The target is a DUF5818 domain-containing protein from Sphingomonas.

Target sequence, possibly a single domain of the protein: MDNDLFPSERTVTGRLLRRHGAFILQCDGGGELELRLPRVPVDHVGKPVCIVGRMLAPGLMEAEGVRGA

Starting nanobody (VHH), numbered sequentially along the chain: QVQLVESGGGLVQAGGSLRLSCAASGLTSNIYLMAWFRRAPGKEREFVAAILLETGRTFYADSVKGRFTISRDHAKNTVSLQMNSLRPEDTAVYYCAAVEYGSYYDGYFKYGETYWGQGTRVTVSA

Modelled complex:
């Protein structure tokens, strides 16, 4: 699954961070994901979030949006 | 329209090096990621490396870290994959890909399109 960039959506949770102009998900299960987001999620920075998206590469997710967790 | 042409594949002995190139034409401001994938005989296509076009941030499969380097030449609109310390298990057809931004329309999100090249064959002999 992870070797095929675009098979399906997945849902991940964690704390949303902003670092040097990039949005990072600090995942609940450990590790981090850099996020490509279609909208700037200013209300969620620093908070627990739930994100739905697809993996483009190890450590990189194209997310459709951010929701509070 | 986005067109991708790979080159640089060939036959090389284990421990050797190759440099793949992906010439891109028709790229729009909507393309944000270029990547390399590979498909070995009898196996599914797998991710190799990617580069974010705006920032230059790179990503690698664990199996190639430290051996492969993806880079971009802004002037020539090309993305390259330098492959060092090649192993027989690196034998595959290597594909260049370009990914568009996804878009959001009034409550609906659509993931961006992916454009693929035709591939270039790499054979690593023992």
């Amino acid at each position: 699954m992870d070797n095929d960039l675009f098979p399906s959506e997945r849902t991940v949770t964690g704390r949303l961070l902003r670092r040097h102009g990039a949005f990072i998900l600090q995942c609940d299960g450990g590790g981090e994901l850099e996020l490509r987001l279609p909208r700037v999620p200013v209300d969620h920075v620093g908070k627990p979030v739930c994100i739905v998206g697809r993996m483009l590469a190890p450590g990189l997710m194209e997310a459709e949006g951010v929701r509070g967790a | 329209q986005v067109q991708l042409v790979e080159s640089g594949g060939g036959l090389v002995q284990a421990g050797g090096s190759l440099r793949l190139s992906c010439a891109a034409s028709g790229l729009t401001s909507n393309i944000y990621l270029m990547a390399w994938f590979r498909r070995a005989p009898g196996k599914e296509r797998e991710f190799v490396a990617a580069i974010l076009l705006e920032t230059g941030r790179t990503f690698y499969a664990d199996s190639v870290k430290g051996r492969f380097t993806i880079s971009r030449d802004h002037a020539k609109n090309t993305v390259s994959l330098q492959m060092n310390s090649l192993r027989p298990e690196d034998t595959a057809v290597y594909y260049c890909a370009a990914v568009e931004y996804g878009s959001y329309y009034d409550g609906y999100f659509k993931y961006g399109e992916t454009y693929w090249g035709q591939g270039t064959r790499v054979t690593v002999s023992a």

All structures here are computed, so every effect on binding is a prediction rather than a measurement.

## Step 1: F59P+G102P

Predicted binding by the F59P+G102P variant trails that of the starting design, which remains the baseline. In CDR2, F59 lies against target A57, G59 and L60, whereas proline reaches only A57. In CDR3, the backbone hydrogen bond from G102 to target E62 gives way to simple packing, consistent with proline's lack of an amide hydrogen. Binder F109 gains contact with target A63, but either mutation could account for the net loss.

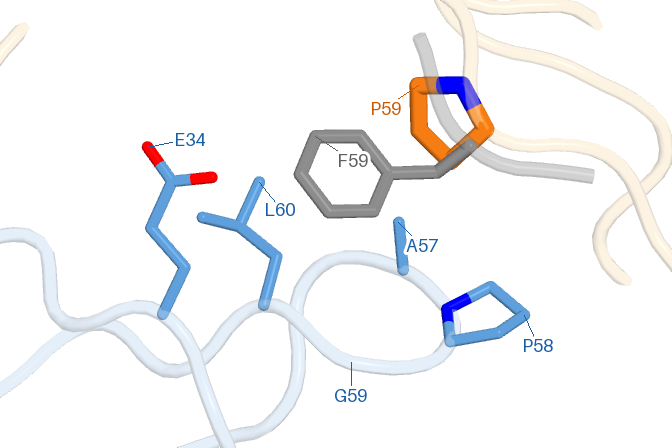
F59P near target A57, G59 and L60, with the old side chain in gray, the new one in orange and target residues in blue. These views use one predicted model apiece and draw its polar contacts as dashes; a bond that most other predictions lack is treated as absent in the text.

## Step 2: G102I

The likely effect of G102I is a large loss in predicted affinity. The variant cannot be placed reliably on the target, so its contacts are unknown. Glycine may be what lets this part of the backbone approach target E62, with no room for a branched side chain.

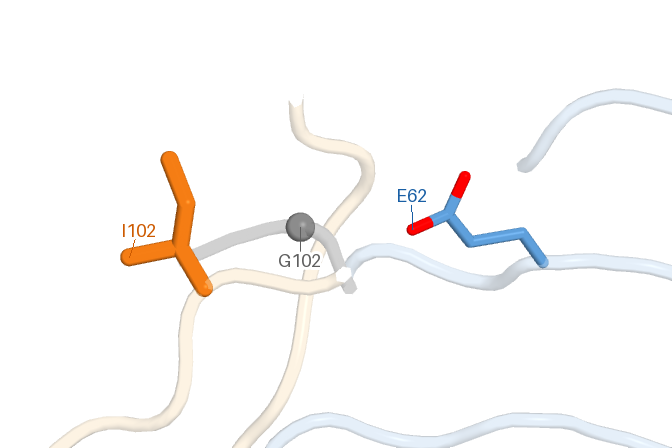
G102I beside target E62, with the variant superimposed on the baseline pose.

## Step 3: Y101E

Compared with the baseline, the binder carrying Y101E shows essentially no change in predicted affinity. Y101 in CDR3 rests against target R36, which glutamate only grazes. Binder Y104 gains a hydrogen bond to target R39, and W116 meets target F6, while L33 loses target L56 and G102 loses its bond to target E62. These shifts may cancel out, and the mutation is not retained.

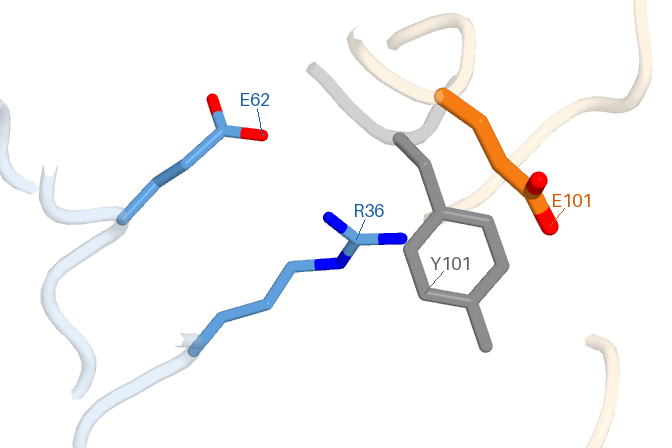
Y101E with target R36 and E62.

## Step 4: Y111G

Modelled binding by the Y111G variant falls far below that of the baseline. Y111 in CDR3 hydrogen bonds to target E9 and packs against E9, G53, R54 and E62. Glycine removes the whole side chain, and no dependable binding pose emerges, which suggests that this position anchors the loop.

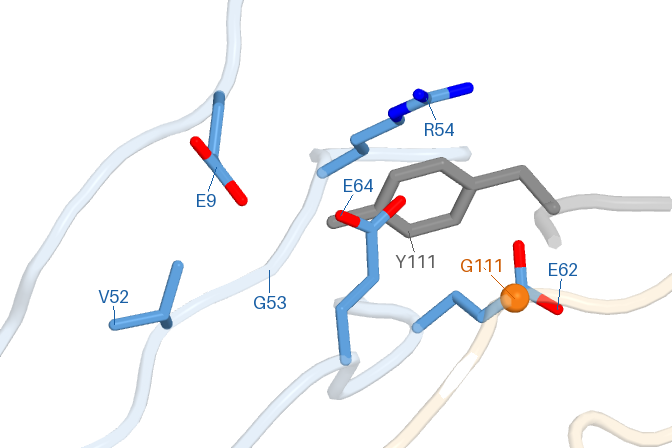
Y111G among target E9, G53, R54 and E62.

## Step 5: E100R

E100R probably brings a gain in affinity, according to the prediction, and joins the baseline. The CDR3 glutamate only brushes target E62, and arginine finds no stable partner, although framework F47 now meets target F6. Direct contacts explain little here. Replacing a negative charge near the acidic E62 may relieve repulsion.

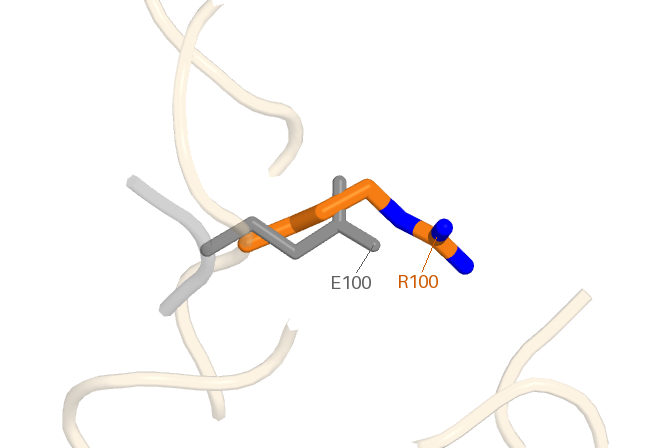
E100R, with no target residue near enough to be drawn.

## Step 6: F59S+F109M

Relative to the baseline, the binder carrying F59S+F109M shows a large loss of computed affinity. F59 covers target A57 and L60, while F109 in CDR3 sits against target P38, E62 and E64. Without the two rings, the binder's placement becomes uncertain. Lost packing is a plausible cause, but it cannot be apportioned between the mutations.

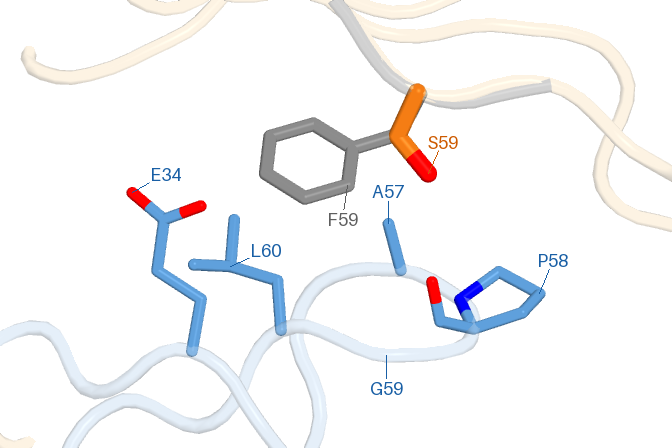
F59S near target A57 and L60, with the variant overlaid on the baseline pose.

## Step 7: Y32M

Predicted binding by the Y32M variant surpasses that of the baseline, and the mutation is carried forward with E100R. Y32 in CDR1 touches target R36 and L56 and hydrogen bonds to E62, whereas methionine keeps only R36. Binder L52 replaces Y101 against R36, and the backbone of binder G112 gains a bond to E62. The flexible methionine may let neighboring loops settle more favorably, since its own contacts do not explain the gain.

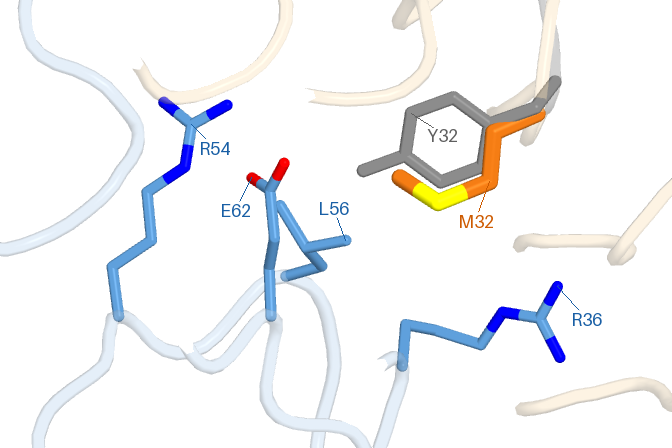
Y32M with target R36, L56 and E62.

## Step 8: Y111L

The expected consequence of Y111L is a loss in affinity. Leucine packs against target R54, E62 and E64 but gives up G53 and the hydrogen bond to E9. Bonds from binder G102 to target E62 and from binder Y104 to the target E64 backbone also disappear. A purely hydrophobic side chain seems poorly matched to this charged patch.

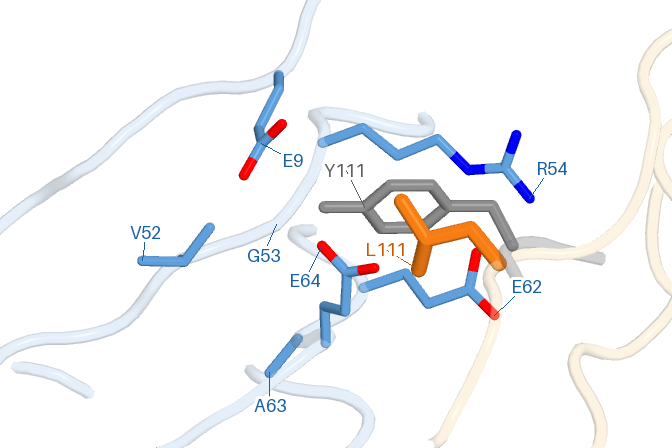
Y111L among target E9, R54, E62 and E64.

## Step 9: Y111R

Against the baseline, the binder carrying Y111R shows no real change in modelled affinity. Arginine loses the bond to target E9 but forms salt bridges with target D4 and E64, at the price of approaching the positively charged target R54. The new charge pairs may roughly compensate for that repulsion and for the lost ring. Tyrosine stays in the baseline.

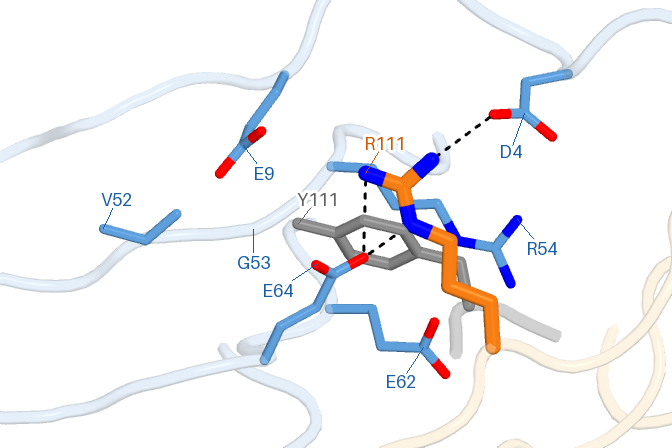
Y111R with target D4, E9, R54 and E64.

## Step 10: A50Y

Computed binding by the A50Y variant lags far behind that of the baseline. A50 in CDR2 makes only glancing contact with target A57, and the tyrosine variant has no well-defined pose. The space around the alanine is probably too small for an aromatic ring, so a light contact need not signal a cavity to fill.

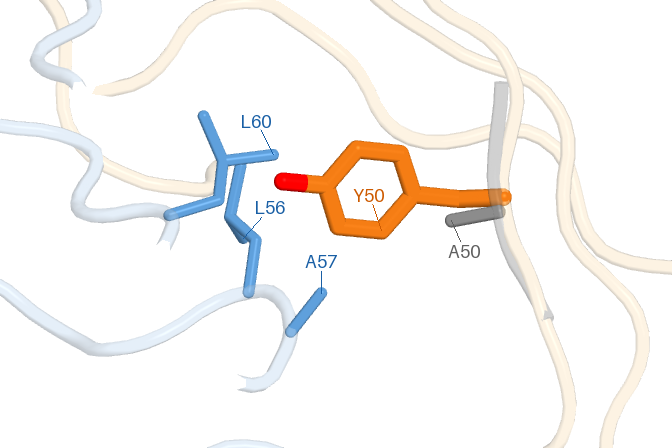
A50Y near target L56, A57 and L60, with the variant superimposed on the baseline pose.

## Step 11: Y111D

For Y111D, the prediction points to a loss in affinity. Aspartate forms a salt bridge with target R54, but it abandons target E9 and G53 and lies close to the acidic E62 and E64. Binder G112 also loses its bond to E62. Together with Y111R, this suggests that the patch accepts a long cation more readily than a short anion.

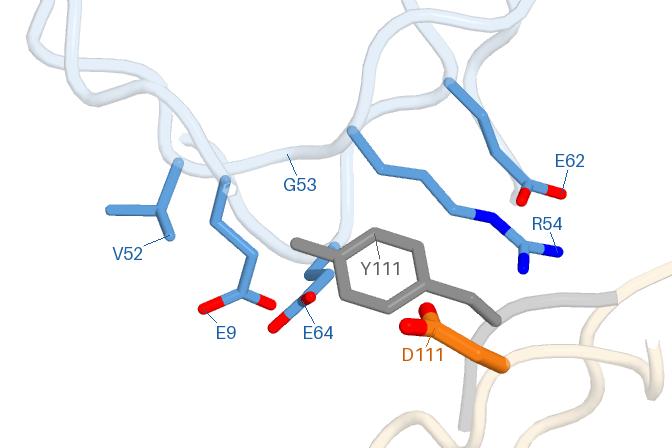
Y111D with target R54, E62 and E64.

## Step 12: F59Y+Y104K

In comparison to the baseline, the binder carrying F59Y+Y104K shows a steep drop in predicted affinity. F59 contacts target A57 and L60, while Y104 in CDR3 lies against target P38 and R39 and bonds to the E64 backbone. The variant yields no trustworthy complex. The added hydroxyl at 59 may fit poorly, or lysine may sacrifice ring packing and repel R39, and this step cannot separate the two.

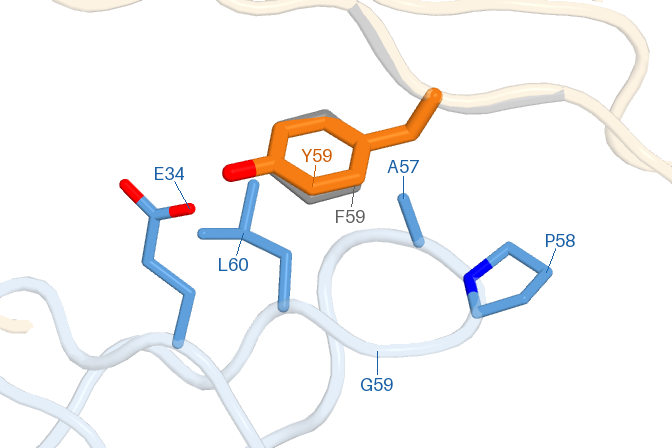
F59Y near target A57 and L60, with the variant placed on the baseline pose.

## Step 13: E54D+Y101R

Modelled binding by the E54D+Y101R variant exceeds that of the baseline, and both mutations are kept. In CDR2, D54 preserves the salt bridge to target R36 with a shorter side chain. Y101 by now only skims target R36 and E62, and R101 places a like charge near R36, which would ordinarily be unfavorable. Elsewhere, binder M32, F47 and V99 gain packing against target L56, F6 and L5, respectively, while Y111 and G112 lose contacts with target E62. The benefit may come from this rearrangement, and neither mutation can be credited alone.

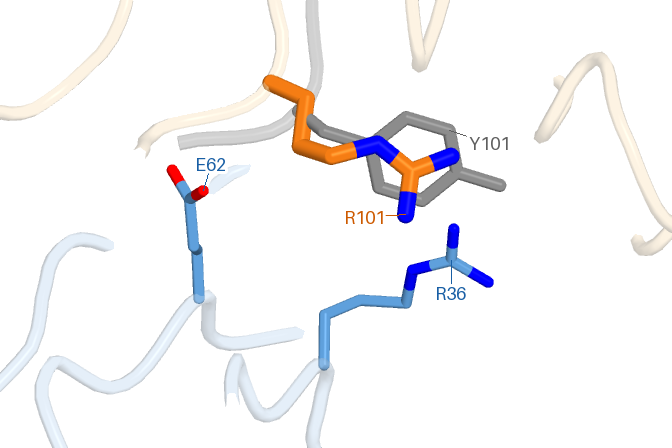
Y101R beside target R36 and E62.

## Step 14: R57E+V99Y

R57E+V99Y is expected to lower affinity. In CDR2, R57E turns a salt bridge with target E34 into a pairing of like charges. V99 in CDR3 touches only target L5, while tyrosine also reaches F6, L56 and E62, hydrogen bonding to the last. However, binder M32 and L33 lose L56, and R100 loses its backbone bond to target R54. Charge repulsion, crowding by the ring or both could be responsible.

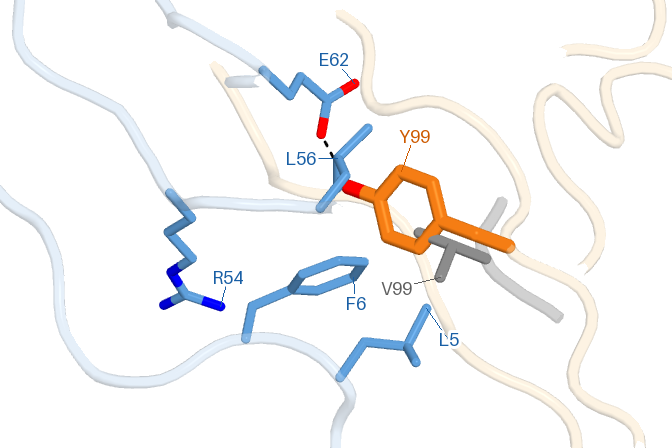
V99Y among target L5, F6, L56 and E62.

## Step 15: G112D

Relative to the baseline, the binder carrying G112D shows a large loss of predicted affinity. The backbone of G112 in CDR3 hydrogen bonds to target R54, and with aspartate no reliable pose is found. Although an acid could in principle pair with R54, it may instead distort the loop or repel nearby target E62.

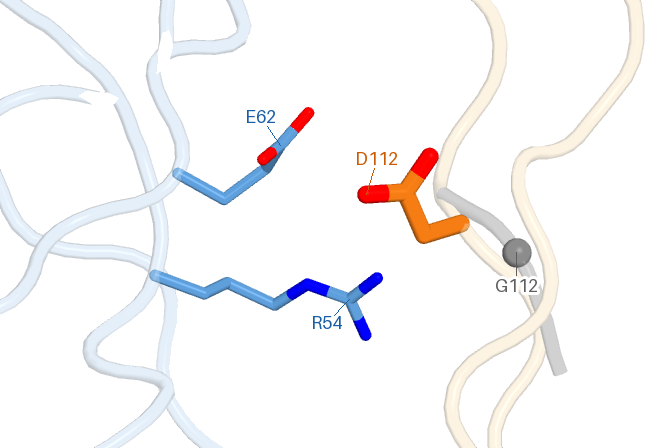
G112D with target R54 and E62.

## Step 16: F59I

Computed binding by the F59I variant is weaker than that of the baseline. Isoleucine touches target A57 and L60 as phenylalanine does, while binder M32 loses contact with target R36. The local contacts do not explain the decline, though a flat ring may cover this surface better than a branched chain.

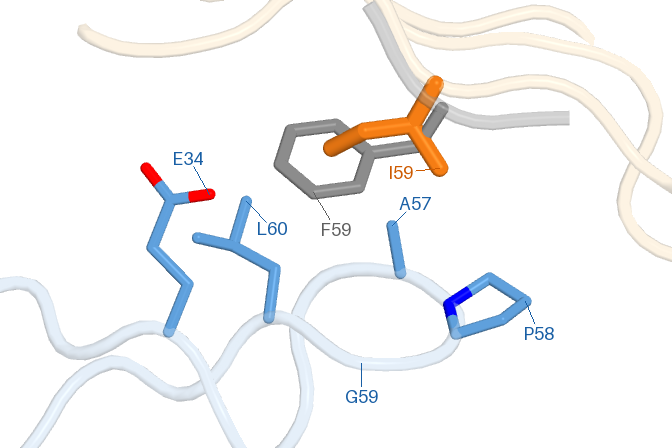
F59I near target A57 and L60.

## Step 17: L33M+Y111R

The prediction for L33M+Y111R is a probable loss in affinity. In CDR1, methionine keeps leucine's contact with target L56. R111 trades target E9 and G53 for a salt bridge with E64 and again sits near the like-charged R54, while binder M32 loses target R36. Y111R was neutral in step 9, but the baseline has changed and the bridge to target D4 is absent here, so the loss cannot be assigned to L33M alone.

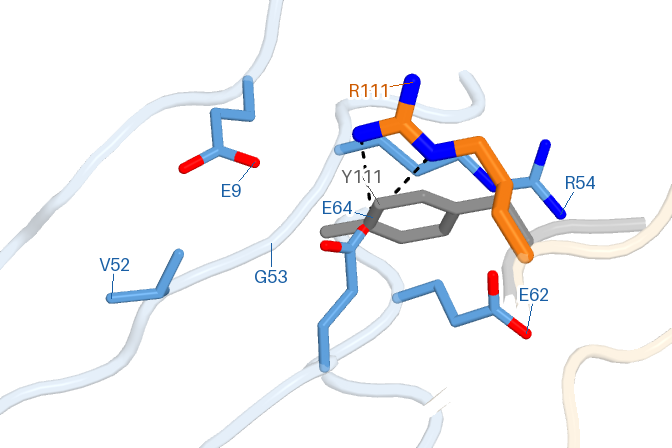
Y111R among target E9, G53, R54 and E64.

## The final design and what the target favors

The best design is that of step 13, which carries Y32M+E54D+E100R+Y101R and is predicted to bind far better than the start, with a confidently modelled interface.

Final sequence: QVQLVESGGGLVQAGGSLRLSCAASGLTSNIMLMAWFRRAPGKEREFVAAILLDTGRTFYADSVKGRFTISRDHAKNTVSLQMNSLRPEDTAVYYCAAVRRGSYYDGYFKYGETYWGQGTRVTVSA

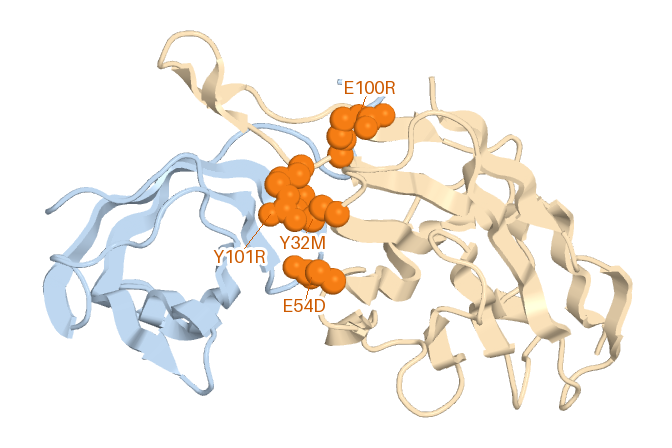
The final complex, with the target in pale blue, the binder in pale orange and side chains that differ from the start as orange spheres.

The predictions favor a CDR3 that combines aromatic side chains with closely approaching glycines. Y111 engages target E9, G53 and R54, Y104 and F109 cover target P38, and G102 and G112 bond through their backbones to target E62 and R54. Hydrophobic binder residues L33, F47, L52 and F59 cover the target stretch from L56 to L60, while F37, V99, T114 and W116 meet the target's N-terminal segment. CDR2 supplies complementary charges, an acid at 54 for target R36 and arginine at 57 for target E34. Methionine at 32 and arginine at 100 are each favored, and D54 with R101 is favored as a pair.

The predictions disfavor isoleucine at binder position 102, aspartate at 112, a bulky ring at 50, and glycine, leucine or aspartate at 111, where arginine at best matches tyrosine. Every variant lacking F59 fares worse, although only F59I isolates that position. Replacing R57, Y104 or F109 also appears risky, on the evidence of paired mutations alone.